The target was a DUF6630 domain-containing protein from Brachybacterium phenoliresistens, and the starting design was a 72-residue minibinder that lay against it with two helices. All structures and effects came from comparing computed models of the interface, and none was measured.

Target sequence: MTTTSWTDLAQLLSDRPEVATSTALAAEDQAGYFDRNRQPLLDRGIDRADGVTTAIALVDALAETGELAYLDETADAETVAAALGALAPVRESGVDLSSVAELDVRLEPALGAANLLLTEAGLYVLILEEDVDEYPLVVVPTARVSEILEAAGRAGAGIRVPVAPN

Starting design: SEEYERIIAKLRYAESLYEAKLERLEKLERLREENPGGPGAAYVERKIESVLRGIAIVEDDYARAVRELEAQ

Here is the predicted structure of the unmutated complex.
């Protein structure tokens, strides 16, 4: 069930079929995925096919389609607002995140503040947890959040909501 | 006061980030020792440098929040 569950999750996170296709390849055929993605994986310190995880493949696929921002915990609020604003759903919605950029906070409080604005436009930022040093961020329709979290639970994927702002 | 509580929250968050960065640094340093010059060594060196920069940022955040608290 793990491969199907990851494919379901990928389809909920992106309407781009290549995201689910790439995710399924990593789950079903690590060697094939490694061969197709050798240099980006080596750049992550993954030098063997058995080091490929489906979570990494999903994150990389979303990044390739411009649907994921990848930020460090110490990113300032200006960086957070700019990165979220560049994501296709946010850009297309016209939501103005400039008030977030003015806050004197780091990544997660900034995400909480951004979610207050995003939810007014029917959007929501989620954090994809993986075994890396940085935080993959996606913005999805608020209406899909419960289904995404349920699919993540079935896949064994770590996905969470940002902590509410102060 | 509300301002006091805001500053305390900033201090607690900085402490949390500092602890996370130290754990990450220890893991990366062990990895460097176990695989010197191997595949991915450049990645490990880049991450160590990034974590050290993050630690400096968090230390500055903490120091600034302390000064804000003292100005109360």
């Amino acid at each position: 069930m793990t491969t199907t569950s990851w494919t379901d999750l990928a389809q909920l996170l992106s309407d781009r079929p290549e995201v689910a296709t790439s995710t399924a390849l990593a789950a079903e055929d690590q060697a094939g995925y490694f061969d197709r993605n050798r240099q980006p994986l080596l750049d992550r310190g993954i030098d063997r096919a058995d080091g490929v995880t489906t979570a990494i493949a999903l994150v990389d696929a979303l990044a390739e389609t411009g649907e994921l921002a990848y930020l460090d915990e110490t990113a300032d609020a200006e960086t957070v607002a700019a990165a979220l604003g560049a994501l296709a759903p946010v850009r297309e919605s016209g939501v103005d995140l400039s008030s977030v950029a003015e806050l004197d906070v780091r990544l997660e409080p900034a995400l909480g503040a951004a979610n207050l604005l995003l939810t007014e436009a029917g959007l929501y930022v989620l954090i994809l947890e993986e075994d890396v040093d940085e935080y993959p961020l996606v913005v999805v329709p608020t209406a899909r959040v419960s289904e995404i979290l349920e699919a993540a639970g079935r896949a064994g994927a770590g996905i969470r909501v940002p902590v509410a702002p102060n | 006061s509300e301002e006091y509580e805001r500053i305390i929250a900033k201090l607690r968050y900085a402490e949390s980030l500092y602890e996370a960065k130290l754990e990450r640094l220890e893991k990366l340093e062990r990895l460097r020792e176990e695989n010197p010059g191997g595949p991915g060594a450049a990645y490990v060196e880049r991450k160590i440098e990034s974590v050290l920069r993050g630690i400096a940022i968090v230390e500055d955040d903490y120091a600034r929040a302390v000064r804000e608290l003292e100005a109360q």

On the binder's first helix, Lys10 and Lys21 formed salt bridges with target Asp104 and Asp72, while Tyr13 and Leu17 lay against target Arg106/Pro109 and Glu73, respectively. The second helix ran from target residues 43–47 past Asp133 and Thr74 to Arg106 and Asp104, making both packing and charged contacts.

## Variant 1: P39F/Y43P/D61S

All three mutations fell in the second helix, where Pro39 rested on target Asp47, Tyr43 covered target Arg44 and Gly45, and Asp61 paired with target Arg106. Together they amounted to a large downgrade in predicted binding, with no reliable pose. A helix-disrupting proline and the lost salt bridge were plausible causes, but their effects could not be separated.

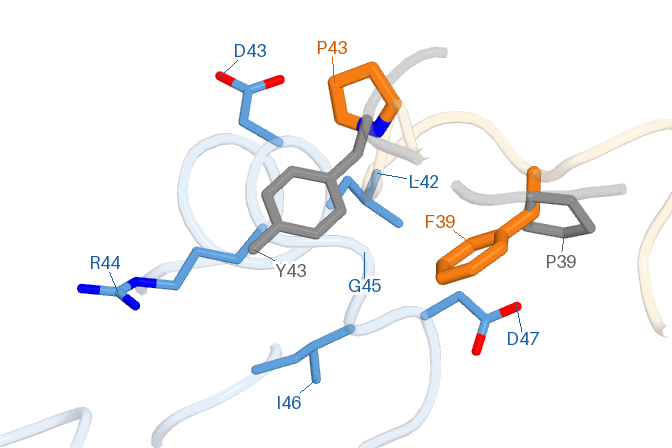
Y43P and P39F overlaid on the earlier pose near target residues 42–47, with old side chains in gray, new ones in orange and target residues in blue. These views use one predicted model apiece and draw its polar contacts as dashes; some don't hold up in repeat predictions, and the text doesn't count them.

## Variant 2: L17I

Leu17, in the first helix, packed against target Glu73. L17I made for a better predicted binder and became the current lead. Ile17 kept that contact, while binder Lys21 gained a salt bridge to Glu73 and binder Tyr13 packed against target Glu108. The β-branched side chain may have settled the helix more favorably against this loop.

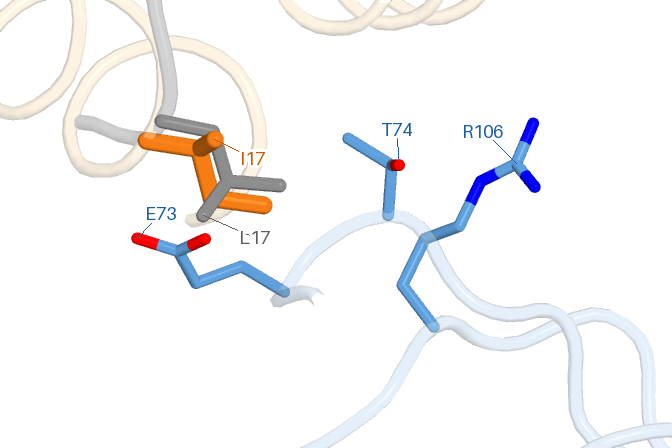
L17I with target Glu73, Thr74 and Arg106.

## Variant 3: D61G

D61G removed the second-helix side chain that formed a salt bridge with target Arg106. The variant was predicted to bind far less strongly, and no dependable pose emerged. Glycine offers no charge and tends to destabilize helices, so either effect could have contributed.

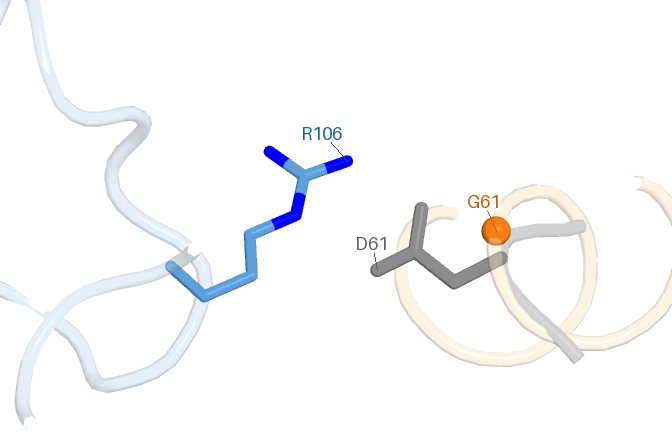
D61G overlaid on the earlier pose beside target Arg106.

## Variant 4: V58Y

Val58, in the second helix, only grazed target Thr74. The predicted outcome of V58Y was a large loss of engagement. The binder could not be placed with confidence, suggesting that an aromatic ring was too bulky for the space beside this loop.

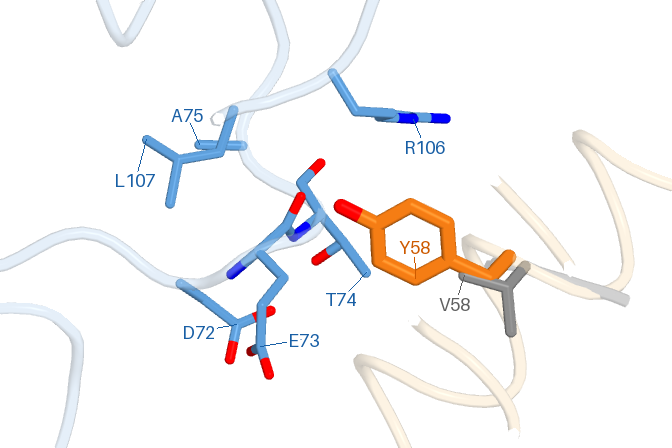
V58Y overlaid on the earlier pose near target residues 72–75, Arg106 and Leu107.

## Variant 5: G40K

Gly40, near the start of the second helix, made marginal contact with target Gly45. G40K was an upgrade to predicted binding and was carried forward. Lys40 packed against Gly45, binder Pro39 met target Leu42, and binder Arg24 and Ser50 gained hydrogen bonds to the target's Val132 backbone and Asp133, respectively. Lysine probably steadied the helix, and its charge may have suited the acidic surroundings.

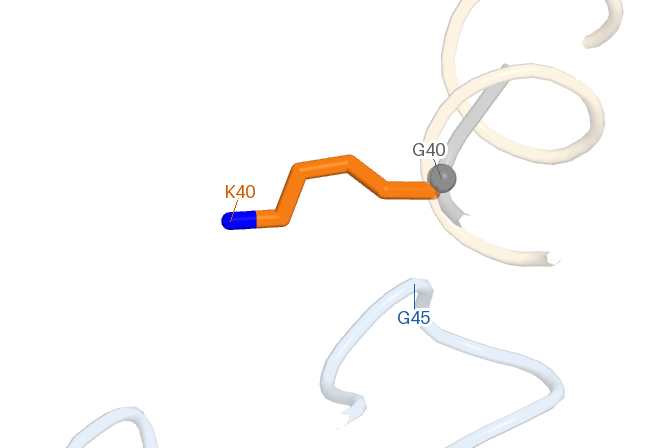
G40K with target Gly45.

## Variant 6: K21Y

Lys21, in the first helix, formed salt bridges with target Asp72, Glu73 and Asp133. K21Y gave a far worse predicted binder, with no credible pose. This cluster of carboxylates apparently needed a positive partner, which a bulky, neutral tyrosine could not supply.

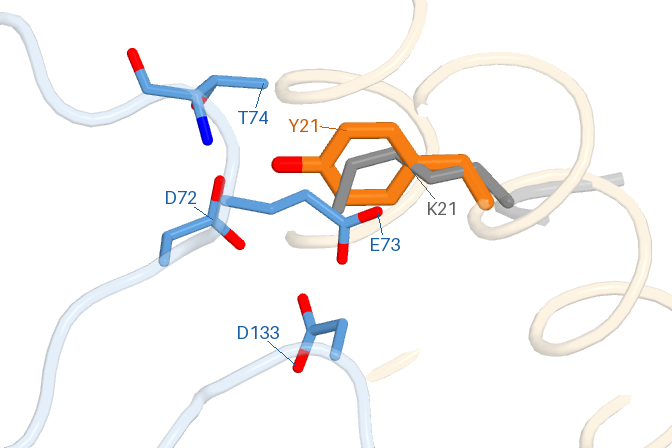
K21Y overlaid on the earlier pose among target Asp72, Glu73, Thr74 and Asp133.

## Variant 7: G54N

Gly54, midway along the second helix, scarcely reached target Thr74. With G54N, the binder was expected to bind about as strongly, and the current lead stood. Asn54 packed against and hydrogen-bonded to Thr74, and binder Tyr13 bonded to the target's Glu73 backbone. However, binder Lys21 lost target Asp72, and binder Arg24 exchanged its bonds to target Glu73 and Val132 for a salt bridge with Asp133. Gains and losses seemed to cancel.

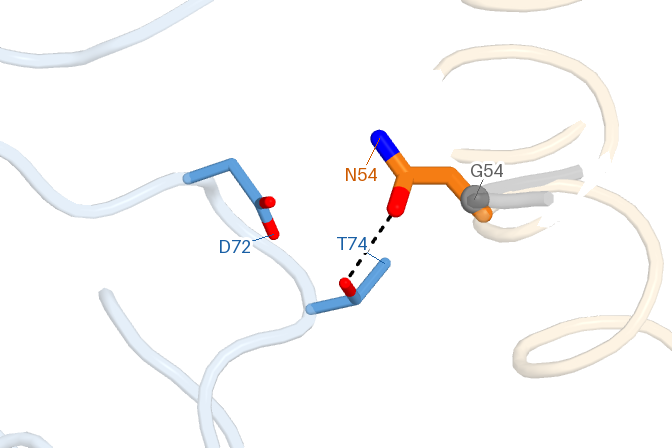
G54N with target Asp72 and Thr74.

## Variant 8: K40W

Lys40 lay against target Gly45. The computed result of K40W was a loss of engagement. Trp40 still packed there, but binder Arg24 and Ser50 lost their hydrogen bonds to target Val132 and Asp133. Covering Gly45 thus appeared insufficient, and lysine's charge or flexibility may have mattered.

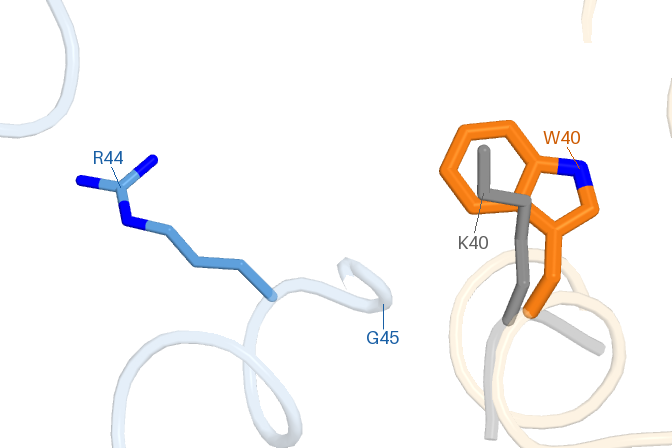
K40W with target Arg44 and Gly45.

## Variant 9: R24Q

Arg24, in the first helix, paired with target Glu73, hydrogen-bonded to the Val132 backbone and packed against Val132 and Asp133. R24Q was a downgrade to predicted binding. Gln24 retained only the Asp133 packing, and binder Lys21 also lost its salt bridge to Glu73. Glutamine probably lacked the reach and charge to span these acidic loops.

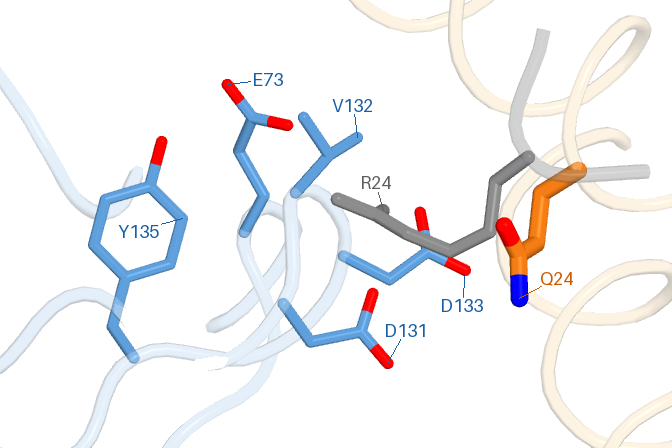
R24Q with target Glu73, Asp131, Val132, Asp133 and Tyr135.

## Variant 10: D61E

D61E lengthened the binder's partner for target Arg106 by one methylene while preserving its charge. It produced a far worse predicted binder that lacked a reliable pose. Negative charge alone was therefore not enough, and the pairing likely depended on aspartate's shorter reach.

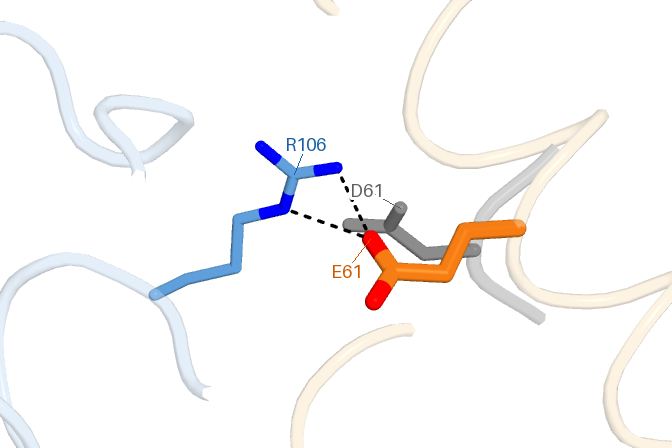
D61E overlaid on the earlier pose beside target Arg106.

## Variant 11: Y13S/A20G/G54N

Binder Tyr13 packed against target Arg106, Glu108 and Pro109 and hydrogen-bonded to the Glu108 backbone, whereas binder Ala20 and Gly54 just brushed target Glu73 and Thr74, respectively. The triple mutant was predicted to bind more strongly and became the current lead.

Ser13 and Gly20 made no persistent contact, but Asn54 packed on Thr74 and hydrogen-bonded to both it and target Asp72. Binder Ile17 reached Arg106, and binder Arg24 paired with target Asp133. Binder Lys21 and Arg24 lost their Glu73 salt bridges, and Arg24 its bond to the target's Val132 backbone. Since G54N alone had been neutral, the smaller first-helix residues may have allowed a better fit, although no single mutation could be credited.

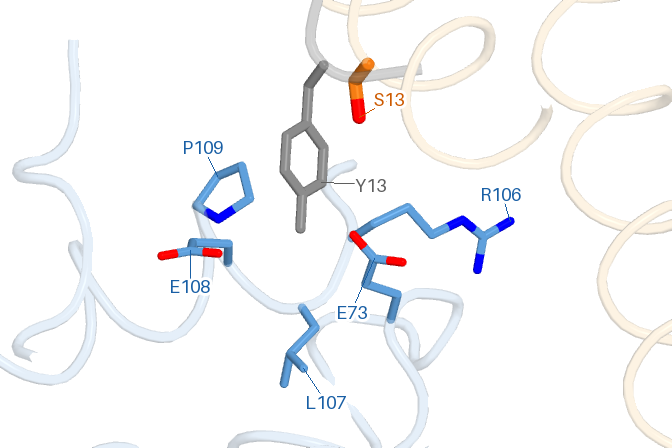
Y13S with target Glu73 and residues 106–109.

## Variant 12: A9L

Ala9, in the first helix, had no lasting contact with the target. A9L led to a loss in predicted engagement. Leu9 made no lasting contact either, so the interface offered no explanation.

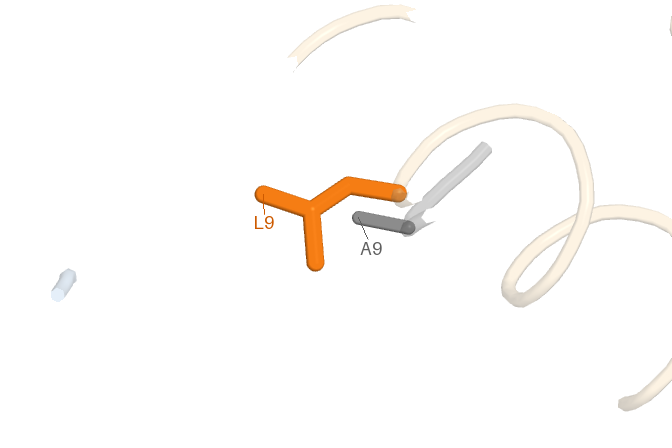
A9L, with no target residue close enough to draw.

## Variant 13: R24E/Y43L/D61E

Binder Arg24 packed on target Val132 and paired with Asp133, binder Tyr43 covered target Arg44 and Gly45, and binder Asp61 paired with target Arg106. The combination was a severe downgrade to predicted binding and left no trustworthy pose. D61E had done as much alone in an earlier lead, and Glu24 probably added repulsion from Asp133. The contribution of Y43L remained unknown.

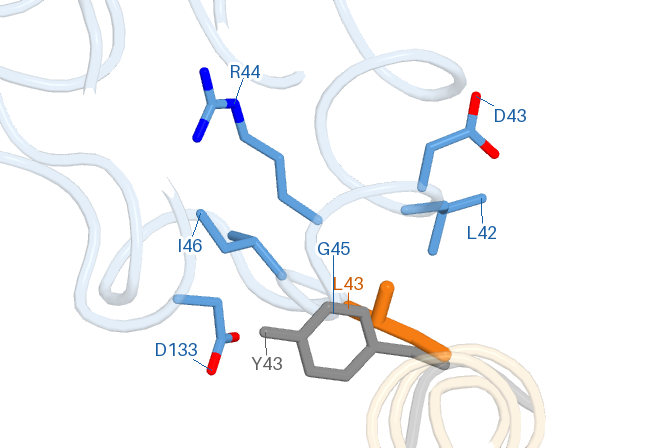
Y43L overlaid on the earlier pose near target residues 42–46 and Asp133.

## Variant 14: P39A

Pro39, at the start of the second helix, now touched target Leu42 only lightly. P39A left predicted binding essentially unchanged and was not kept. Ala39 packed against target Gly45, while binder Lys47 lost its packing and salt bridge with target Asp133, possibly an even trade.

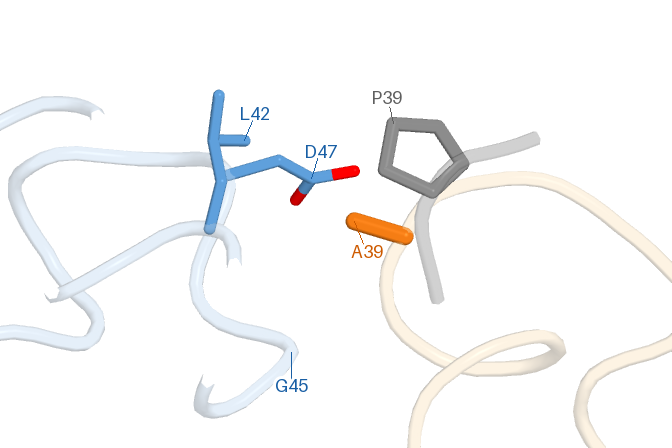
P39A with target Leu42, Gly45 and Asp47.

## Variant 15: V58A

Val58 still sat at the edge of target Thr74. With V58A, the binder was predicted to hold about as strongly, and the current lead was retained. Ala58 made no stable contact. Taken with V58Y, this suggested that the position contributed little but had limited room.

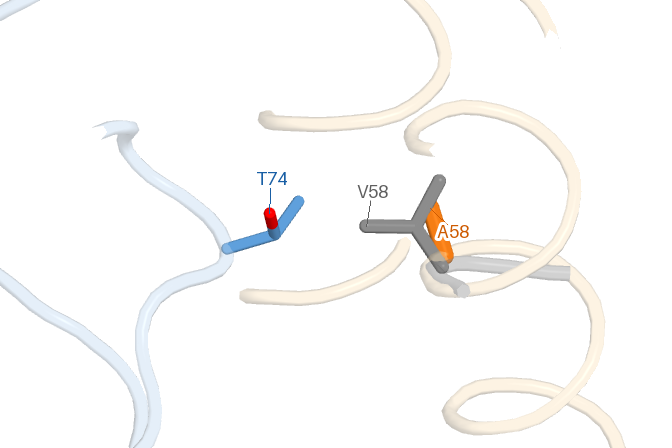
V58A with target Thr74.

## Variant 16: S50E

Ser50, in the second helix, no longer held a persistent target contact. S50E brought no clear change in modelled engagement and was not adopted. Glu50 also stayed clear of the target, which probably explained why the added charge was tolerated.

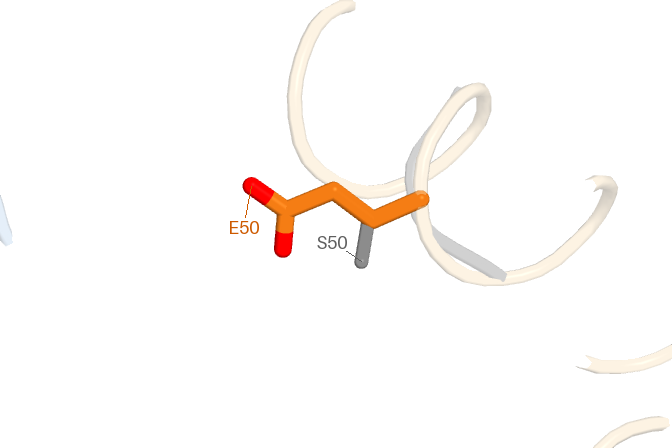
S50E, with no target residue near enough to show.

## Variant 17: D61Q

D61Q replaced the aspartate paired with target Arg106 by a longer, neutral amide. It was a major downgrade to predicted binding, again without a reliable pose. The results for glycine, glutamate and glutamine together implied a need for both aspartate's charge and its length.

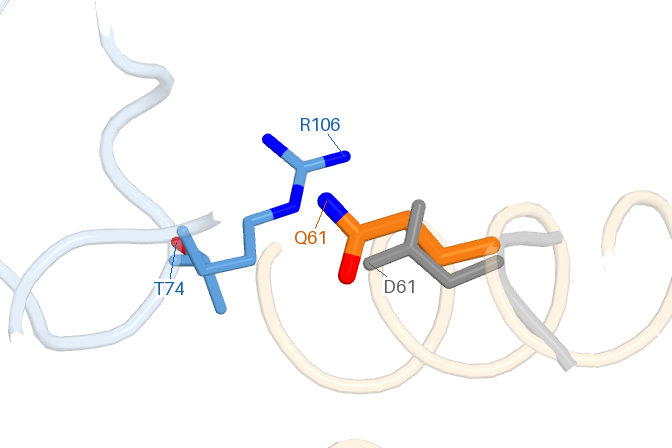
D61Q overlaid on the earlier pose near target Thr74 and Arg106.

## Variant 18: R53E

Arg53, in the second helix, made no consistent contact with the target. R53E made for a binder of about the same predicted strength and was not carried forward. Glu53 was equally unengaged, suggesting that charge mattered little this far from a partner.

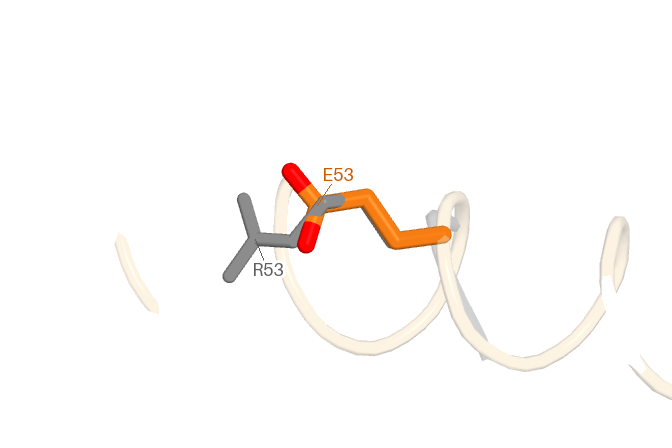
R53E, with no target residue within drawing range.

## Variant 19: I57S

Ile57, in the second helix, packed against target Thr74. With I57S, the binder was expected to bind far less strongly. Ser57 hydrogen-bonded to target Arg106 but gave up the Thr74 packing, and the polar contact apparently could not replace that nonpolar surface.

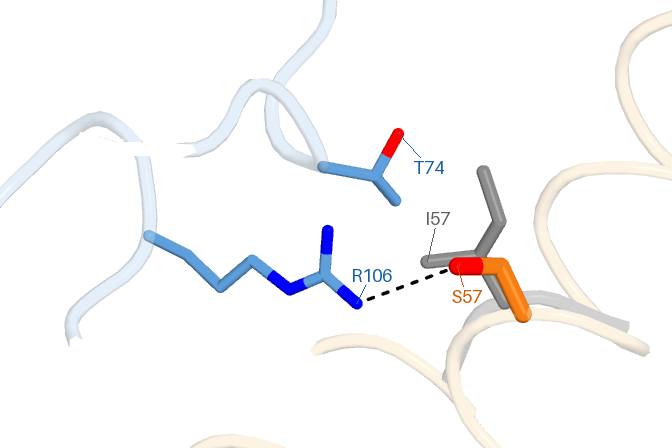
I57S with target Thr74 and Arg106.

## Final design and target preferences

The best design overall was variant 11, which carried Y13S/L17I/A20G/G40K/G54N. It had a confidently modelled interface and far better predicted binding than the starting design.

Final design: SEEYERIIAKLRSAESIYEGKLERLEKLERLREENPGGPKAAYVERKIESVLRNIAIVEDDYARAVRELEAQ

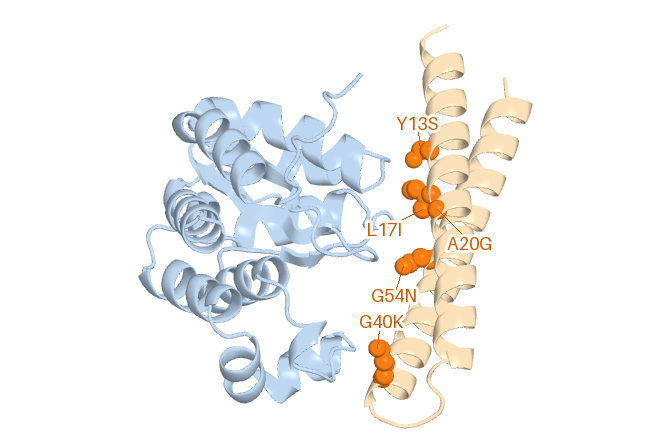
The final complex, with the target in pale blue, the binder in pale orange and side chains that differ from the start as orange spheres.

The predictions favored an aspartate at binder position 61, facing target Arg106, and long, positive side chains at positions 21 and 24, facing the acidic loops bearing target Asp72, Glu73 and Asp133. Between these sites they favored isoleucine at 57, against target Thr74, and at 17, against target Glu73 and Arg106. Lysine was preferred to glycine or tryptophan at 40, although it held no steady contact in the final model. Asn54, bonded to target Asp72 and Thr74, was part of a gain only alongside the small Ser13 and Gly20. Binder Lys10, Tyr43, Arg46 and Lys47 also engaged the target, at Asp104, Arg44/Gly45, the Asp43 backbone and Asp133, respectively, but were never varied alone.

Binder positions 39, 50, 53 and 58 each tolerated a substitution. The predictions argued against replacing Asp61, even with glutamate, and against removing the charge at 21 or 24, placing a small polar residue at 57, or adding bulk at 9 or 58.